Interviewer: Which surface of the target does the binder cover?

Designer: The nanobody sits on a stretch of loop and its flanking helices in an antibiotic biosynthesis monooxygenase from Marinobacter. All structures and binding outcomes here are computed predictions, with no measurements behind them.

Interviewer: The target sequence is: MIAREWKCRVPEAHSAGFTGYLYETGIKDSSATPGFLGAQIFRRSLPAKIELTLITYWDKLESIKAFAGNDISRARLYPEDEVYELEPDLSVQHYEVIEHQFSAEQRG

The starting nanobody, numbered sequentially rather than by an antibody scheme, is: QVQLVESGGALVQPGGSLRLSCAASGFTAREYLMRWYRQAPGKEREWVAGMLSYDGRTSYEDSVKGRFTISRDDARNTVYLQMNSLKPEDTAVYYCNVRDRQDYWGQGTQVTVSS

Co-folded model of the target and the binder:
């Protein structure tokens, strides 16, 4: 399982709007791509900004190419980012997931 | 070398039409998010239209929806902006943009809408 990590920052005023936009663009497109396993959005406060981290999970690196193109290290950016004053990381990192644990109740 | 060259800017009357071109070299435009921006005198550069990599989904700033159309010719590696029903408020320098680890901009092309 591969994790794809993308980070960005938006002004506090745009945080809710951009989180919704991220759901309708990056998550929606990823979830429609074969090999997608799941996603998480992390949020933390910075001075006058909110940092968001999108983690998507994939069965293999090849599956990510169908979403992100042949150079998977590039962020797949969407046309309306400027409306939210987005400060995107333009490169993304990939990790082999060697362990993940959730409570037994979450396995259901 | 990534290069973007805009052309097609002109003086036109209100209600007129104009097509801008952005010739791309050093990269394959289909593989990237391609966008048009504009900058009016004394204002900040603003996003106008964009075309998503590969599948070519388009999006537009509200004030140009229904009047402007972004398109891409993959064989010519060129992006277009068809501008219809032009208004004086559309007067600006128009820029083509691609973002790959950094922003690349063309030189811009002047559009002036005046009677």
């Amino acid at each position: 399982m591969i994790a794809r990590e993308w980070k960005c920052r938006v002004p506090e005023a745009h945080s809710a709007g951009f989180t919704g936009y991220l759901y309708e663009t990056g998550i929606k497109d990823s979830s429609a791509t074969p090999g997608f396993l799941g996603a998480q959005i992390f949020r933390r406060s910075l001075p006058a900004k909110i940092e968001l981290t999108l983690i998507t999970y994939w069965d293999k690196l090849e599956s990510i190419k169908a979403f992100a193109g042949n150079d998977i290290s590039r962020a797949r950016l969407y046309p309306e980012d400027e409306v939210y004053e987005l400060e995107p990381d333009l490169s993304v990192q990939h990790y082999e997931v060697i362990e993940h644990q959730f409570s037994a109740e979450q396995r259901g | 070398q990534v290069q973007l060259v805009e052309s097609g800017g002109a003086l036109v009357q209100p209600g007129g039409s104009l097509r801008l071109s952005c010739a791309a070299s050093g990269f394959t435009a289909r593989e990237y998010l391609m966008r048009w921006y504009r900058q009016a005198p004394g204002k900040e550069r603003e996003w106008v239209a964009g075309m998503l990599s590969y599948d070519g989904r388009t999006s537009y700033e509200d004030s140009v929806k229904g009047r402007f159309t972004i398109s891409r010719d993959d064989a010519r590696n060129t992006v277009y902006l068809q501008m219809n029903s032009l208004k004086p408020e559309d007067t600006a320098v128009y820029y083509c943009n691609v973002r790959d680890r950094q922003d690349y901009w063309g030189q811009g092309t002047q559009v002036t809408v005046s009677s």

How do they meet?

Designer: Binder L33 in CDR1 rests against target L77, Y78 and P79, a largely nonpolar patch surrounded by charges. Binder R57 in CDR2 pairs with target D29, and R101 in CDR3 with target D71. Framework residues Y37 and W47 meet target E82.

Interviewer: What does Y32L/G50S in the binder do?

Designer: It is predicted to improve binding and becomes the incumbent, the design to beat. In CDR1, leucine lies against target R74 as tyrosine did. In CDR2, serine reaches target P79, which glycine only grazed. Binder L52 and R57 also gain contact with that proline, while W47 loses target P79 and E80, and Y54 loses target G69. A closer CDR2 fit may help, but neither substitution is isolated.

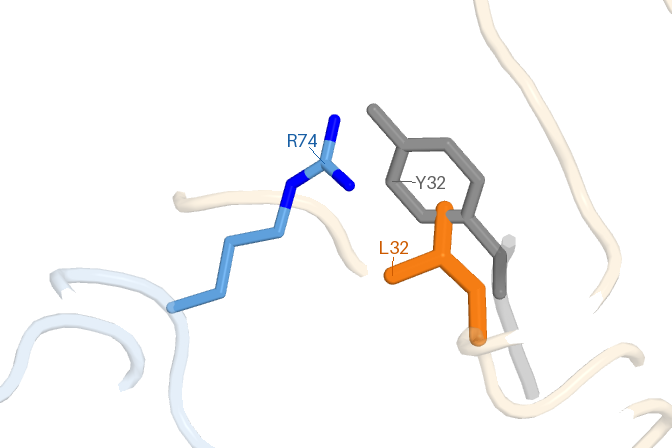
Y32L is shown beside target R74, with the old side chain gray, the new one orange and target residues blue. Each close-up shows one of several predicted models, with close polar atoms joined by dashes; the text goes by what most predictions agree on, which may be fewer bonds.

Interviewer: What about L33M/S59E?

Designer: The predicted effect is strongly negative. In the incumbent, L33 covers target L77, Y78 and P79, and S59 touches target P79 and E80. The variant has no reliable pose, so repulsion between the new glutamate and E80 is only an inference.

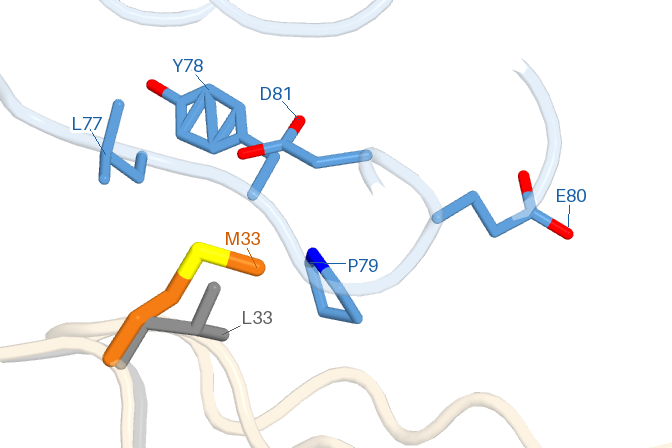
L33M is overlaid on the earlier pose beside target L77, Y78 and P79.

Interviewer: And S50F/T58I?

Designer: This is a far poorer predicted binder, with no dependable placement. Binder S50 sits against target P79, which T58 scarcely reaches. A phenyl ring may be too large for the serine's space, though the isoleucine could contribute.

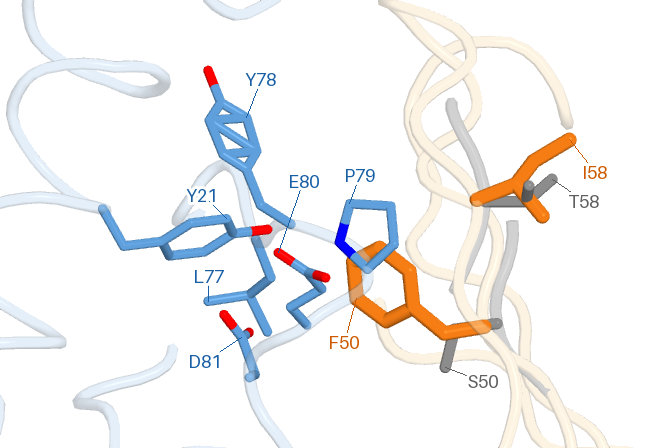
S50F/T58I is overlaid on the earlier pose near target Y78, P79 and E80.

Interviewer: How does R57N/R101Y fare?

Designer: It is predicted to be severely damaging. Binder R57 forms a salt bridge with target D29, while R101 pairs with target D71 and hydrogen bonds to S73. The new contacts are uncertain, but neutral replacements cannot keep either salt bridge.

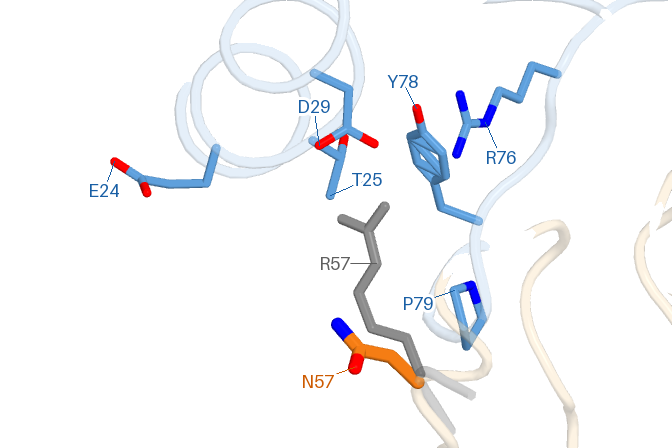
R57N is overlaid on the earlier pose near target D29, R76 and P79.

Interviewer: What happens with E31H/S50N?

Designer: It is predicted to impair binding greatly, and no trustworthy pose emerges. Binder E31 has no steady partner in this incumbent, whereas S50 touches target P79. That suggests crowding by the larger asparagine, without clearing the histidine.

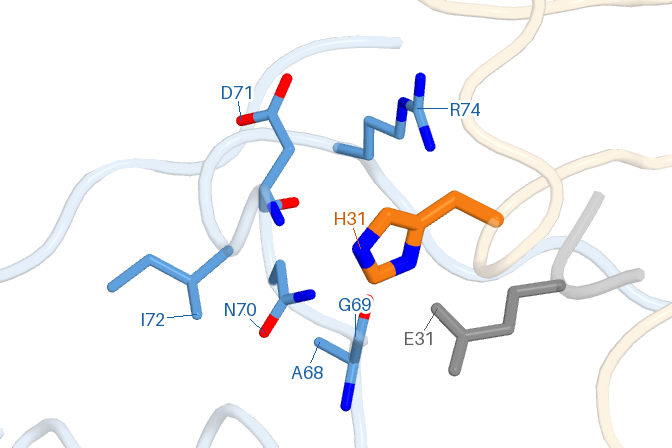
E31H is overlaid on the earlier pose near target A68, G69 and R74.

Interviewer: And R30I/R57L?

Designer: The predicted effect is sharply negative, with the placement unresolved. Binder R30 makes no lasting target contact. At 57, leucine could offer nonpolar surface to target P79 but no charge for D29, a plausible cost.

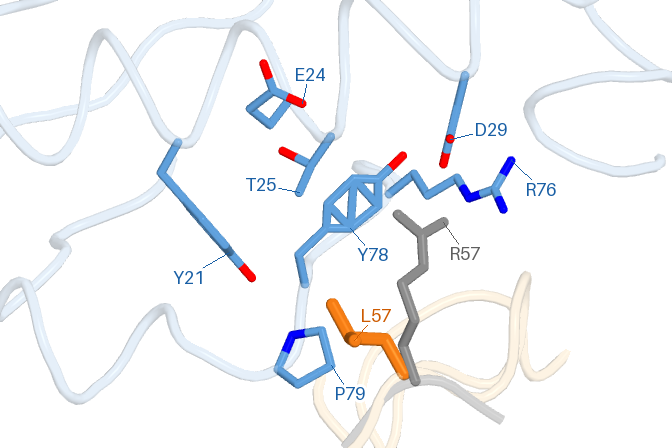
R57L is overlaid on the earlier pose near target D29, Y78 and P79.

Interviewer: What does L33R/D100Q give?

Designer: A much poorer predicted binder. There is no reliable pose to inspect, but arginine would bring charge to the patch of target L77, Y78 and P79 that leucine covers. Glutamine also gives up the salt bridge from D100, in CDR3, to target R74.

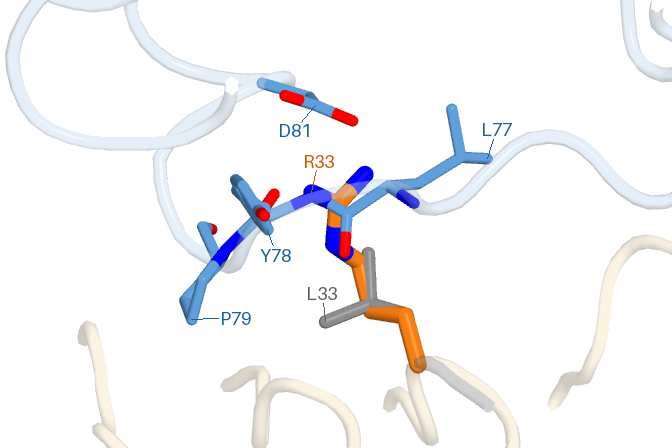
L33R is overlaid on the earlier pose beside target L77, Y78 and P79.

Interviewer: How about T28Q/L33Y?

Designer: That is predicted to be highly damaging, and its contacts cannot be assigned. Binder T28 has no steady partner, so suspicion falls on tyrosine, whose ring may not fit where leucine meets target L77, Y78 and P79.

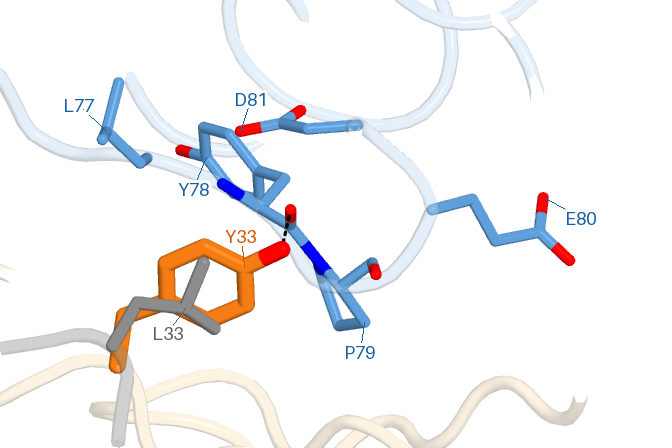
L33Y is shown with target L77, Y78, P79, E80 and D81.

Interviewer: And E31N/L32Y?

Designer: It is predicted to impair binding severely, leaving no convincing pose. Binder E31 lacks a stable contact, and L32 leans on target R74, as tyrosine does in the starting design. These contacts do not explain the loss.

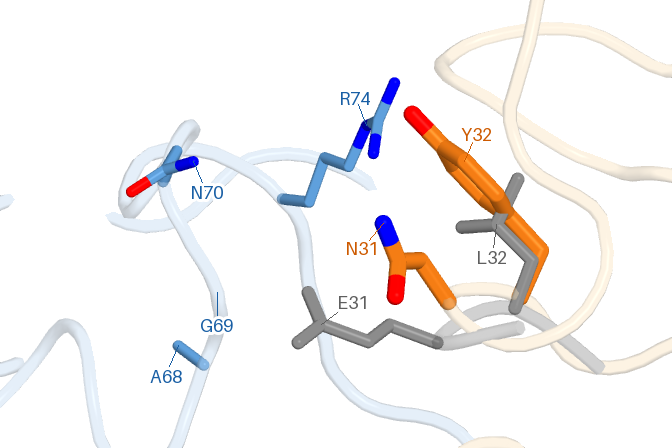
E31N/L32Y is overlaid on the earlier pose near target A68, G69 and R74.

Interviewer: What comes of S53A/Y54V?

Designer: The predicted effect is positive, and both CDR2 substitutions enter the incumbent. Position 53 has no steady target contact before or after, and valine, like tyrosine, only brushes target R76. Binder E31 gains contact with target A68, so the loops may settle differently, but the substituted residues' own contacts offer no explanation.

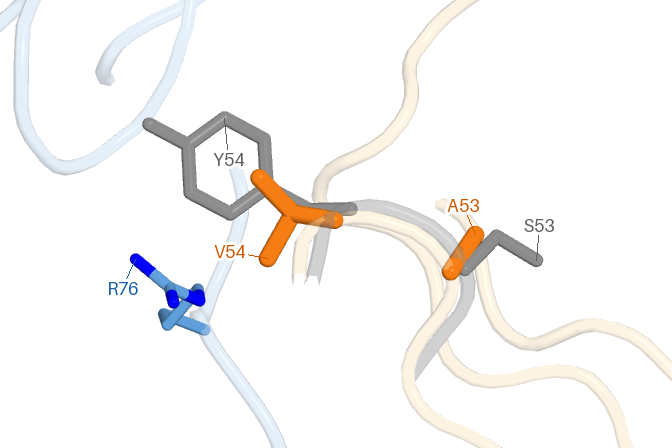
S53A/Y54V is shown beside target R76.

Interviewer: What about E31D/V54G?

Designer: This is a poorer predicted binder, so the incumbent stays. Binder E31 rests on target A68 and G69, whereas the shorter aspartate merely grazes R74. Glycine loses valine's faint touch on target R76. Binder A53 gains a backbone hydrogen bond to that arginine, but R57 loses target Y78. The lost packing may outweigh the new bond.

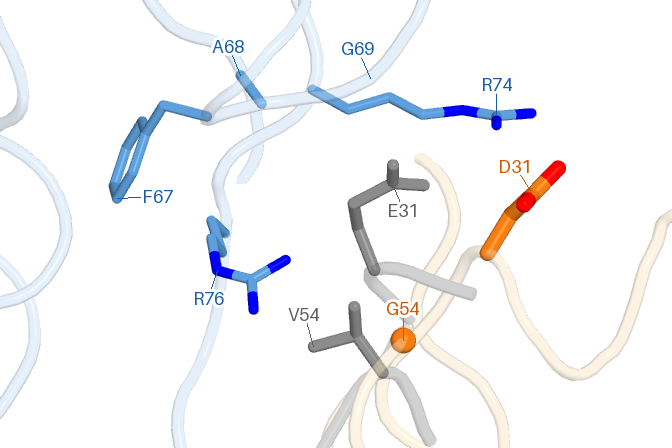
E31D/V54G is shown with target A68, G69, R74 and R76.

Interviewer: And L52M/V54P?

Designer: The pair is predicted to be very damaging and cannot be placed reliably. Binder L52 lies against target Y78 and P79, while V54 hardly meets R76. Proline might distort CDR2 by restricting its backbone, or the longer methionine might fit poorly.

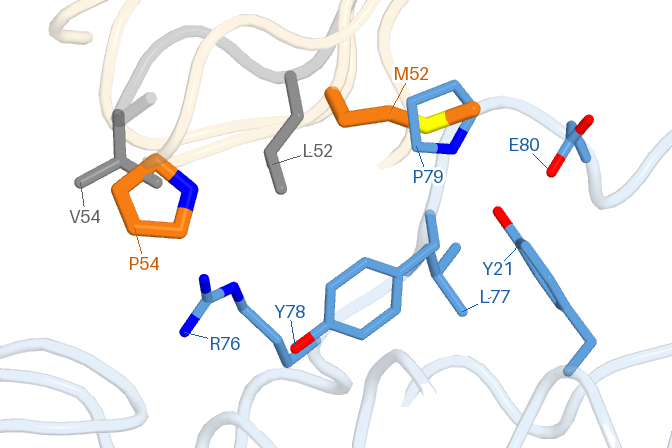
L52M/V54P is overlaid on the earlier pose near target R76, Y78 and P79.

Interviewer: How does L52S/V54Y fare?

Designer: It is predicted to be advantageous and becomes the incumbent. Serine keeps leucine's contact with target P79 but gives up Y78, and the restored tyrosine now lies against target R76. Binder E31 trades its contact with target A68 for a salt bridge to R74. A smaller residue at 52 may let the ring settle against the arginine, though the two contributions cannot be separated.

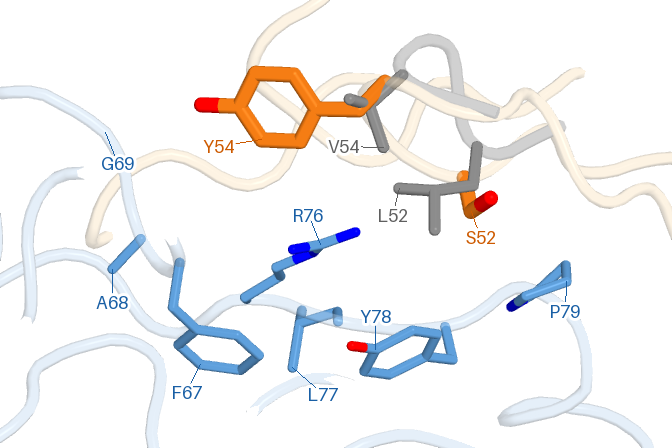
L52S/V54Y is shown with target R76, Y78 and P79.

Interviewer: What does F27Y/L33V do?

Designer: Its predicted effect is heavily negative, with no dependable pose. Binder F27 only skims target R74, while L33 spans target L77, Y78 and P79. Valine is still nonpolar, but is shorter and branches nearer the backbone, so shape may matter here.

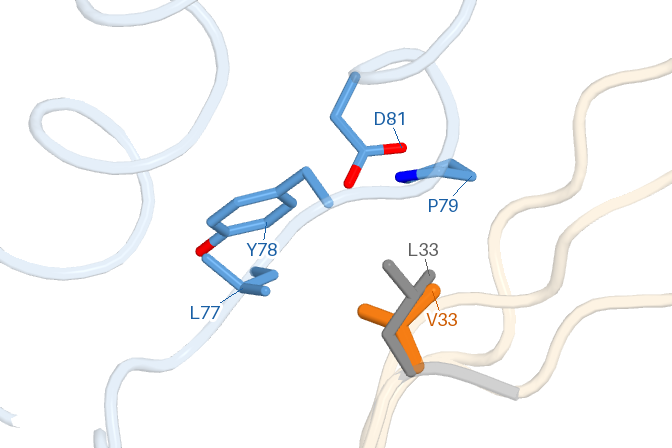
L33V is shown with target L77, Y78, P79 and D81.

Interviewer: And A53S/T58S?

Designer: It is predicted to impair binding. Position 53 loses a marginal touch on target R76, and 58 still just grazes target P79. Such small changes explain little, although both comparisons involving 53 favor the design with alanine.

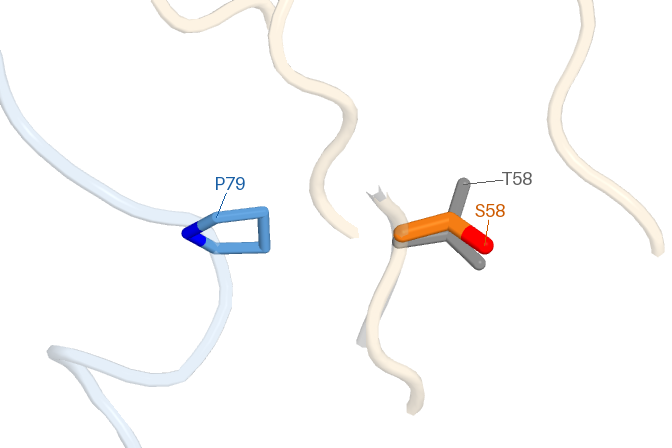
T58S is shown beside target P79.

Interviewer: What about Y54G/R99I?

Designer: That makes a far poorer predicted binder. Glycine loses tyrosine's contact with target R76. In CDR3, isoleucine retains target L77 and L90 but loses P88 and the salt bridge to D81. Binder D55 no longer sits near the like charge of target D29, but any relief seems insufficient.

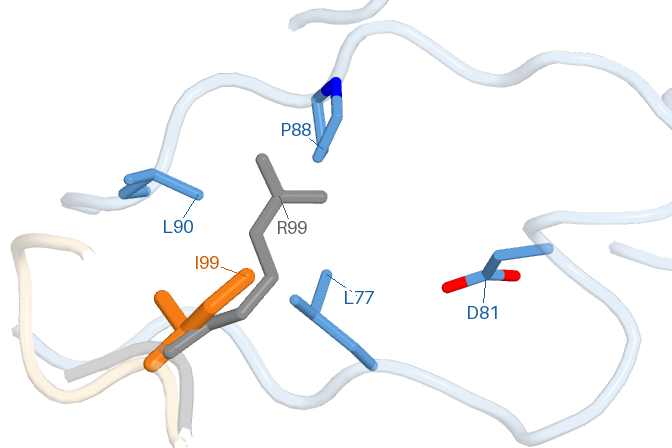
R99I is shown with target L77, D81, P88 and L90.

Interviewer: And S50I/R101N?

Designer: It is predicted to be strongly damaging, and its pose is uncertain. Isoleucine may crowd target P79 where serine fits. Asparagine cannot keep arginine's salt bridge to target D71 and may fall short of S73.

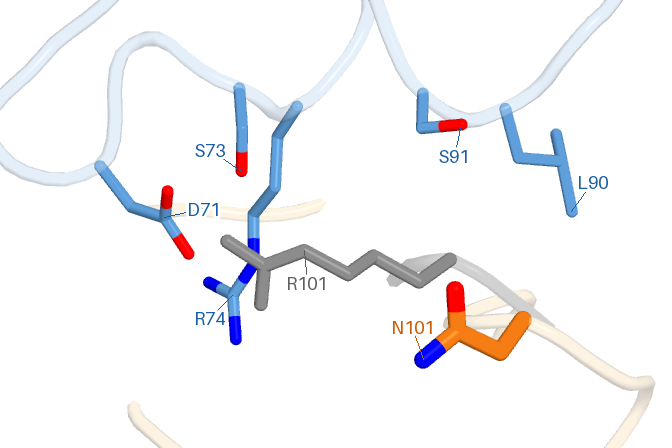
R101N is shown with target D71, S73 and R74.

Interviewer: Which design comes out best overall?

Designer: The one carrying Y32L/G50S/L52S/S53A, with the original tyrosine back at 54. It is a far better predicted binder than the start, and its interface is modelled with moderate confidence.

Its sequence is: QVQLVESGGALVQPGGSLRLSCAASGFTARELLMRWYRQAPGKEREWVASMSAYDGRTSYEDSVKGRFTISRDDARNTVYLQMNSLKPEDTAVYYCNVRDRQDYWGQGTQVTVSS

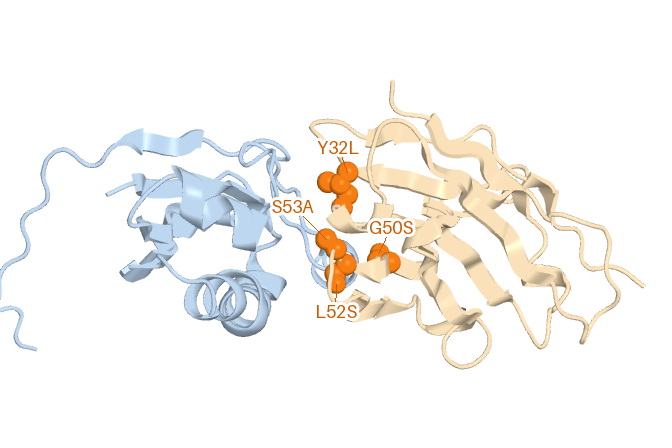
The final complex is shown with the target pale blue, the binder pale orange and side chains that differ from the start as orange spheres.

Interviewer: What does this target want from a binder?

Designer: The predictions favor a close fit over target L77, Y78 and P79, with leucine at binder position 33 and small serines at 50, 52 and 59. Nearby, they favor a combination of A53, Y54 against target R76, and L32 against target R74.

Around that center, they favor complementary charges: binder R57 with target D29, R99 with target D81, R101 with target D71, and E31 and D100 with target R74. Binder R35, Y37 and W47 also engage target E82, though no variant tests them.

Because the substitutions come in pairs, advice on any single position is an inference. With that limit, the predictions argue against replacing binder L33, enlarging S50, putting glycine or proline at 54, placing an acid at 59 beside target E80, or removing the positive charge at 57, 99 or 101.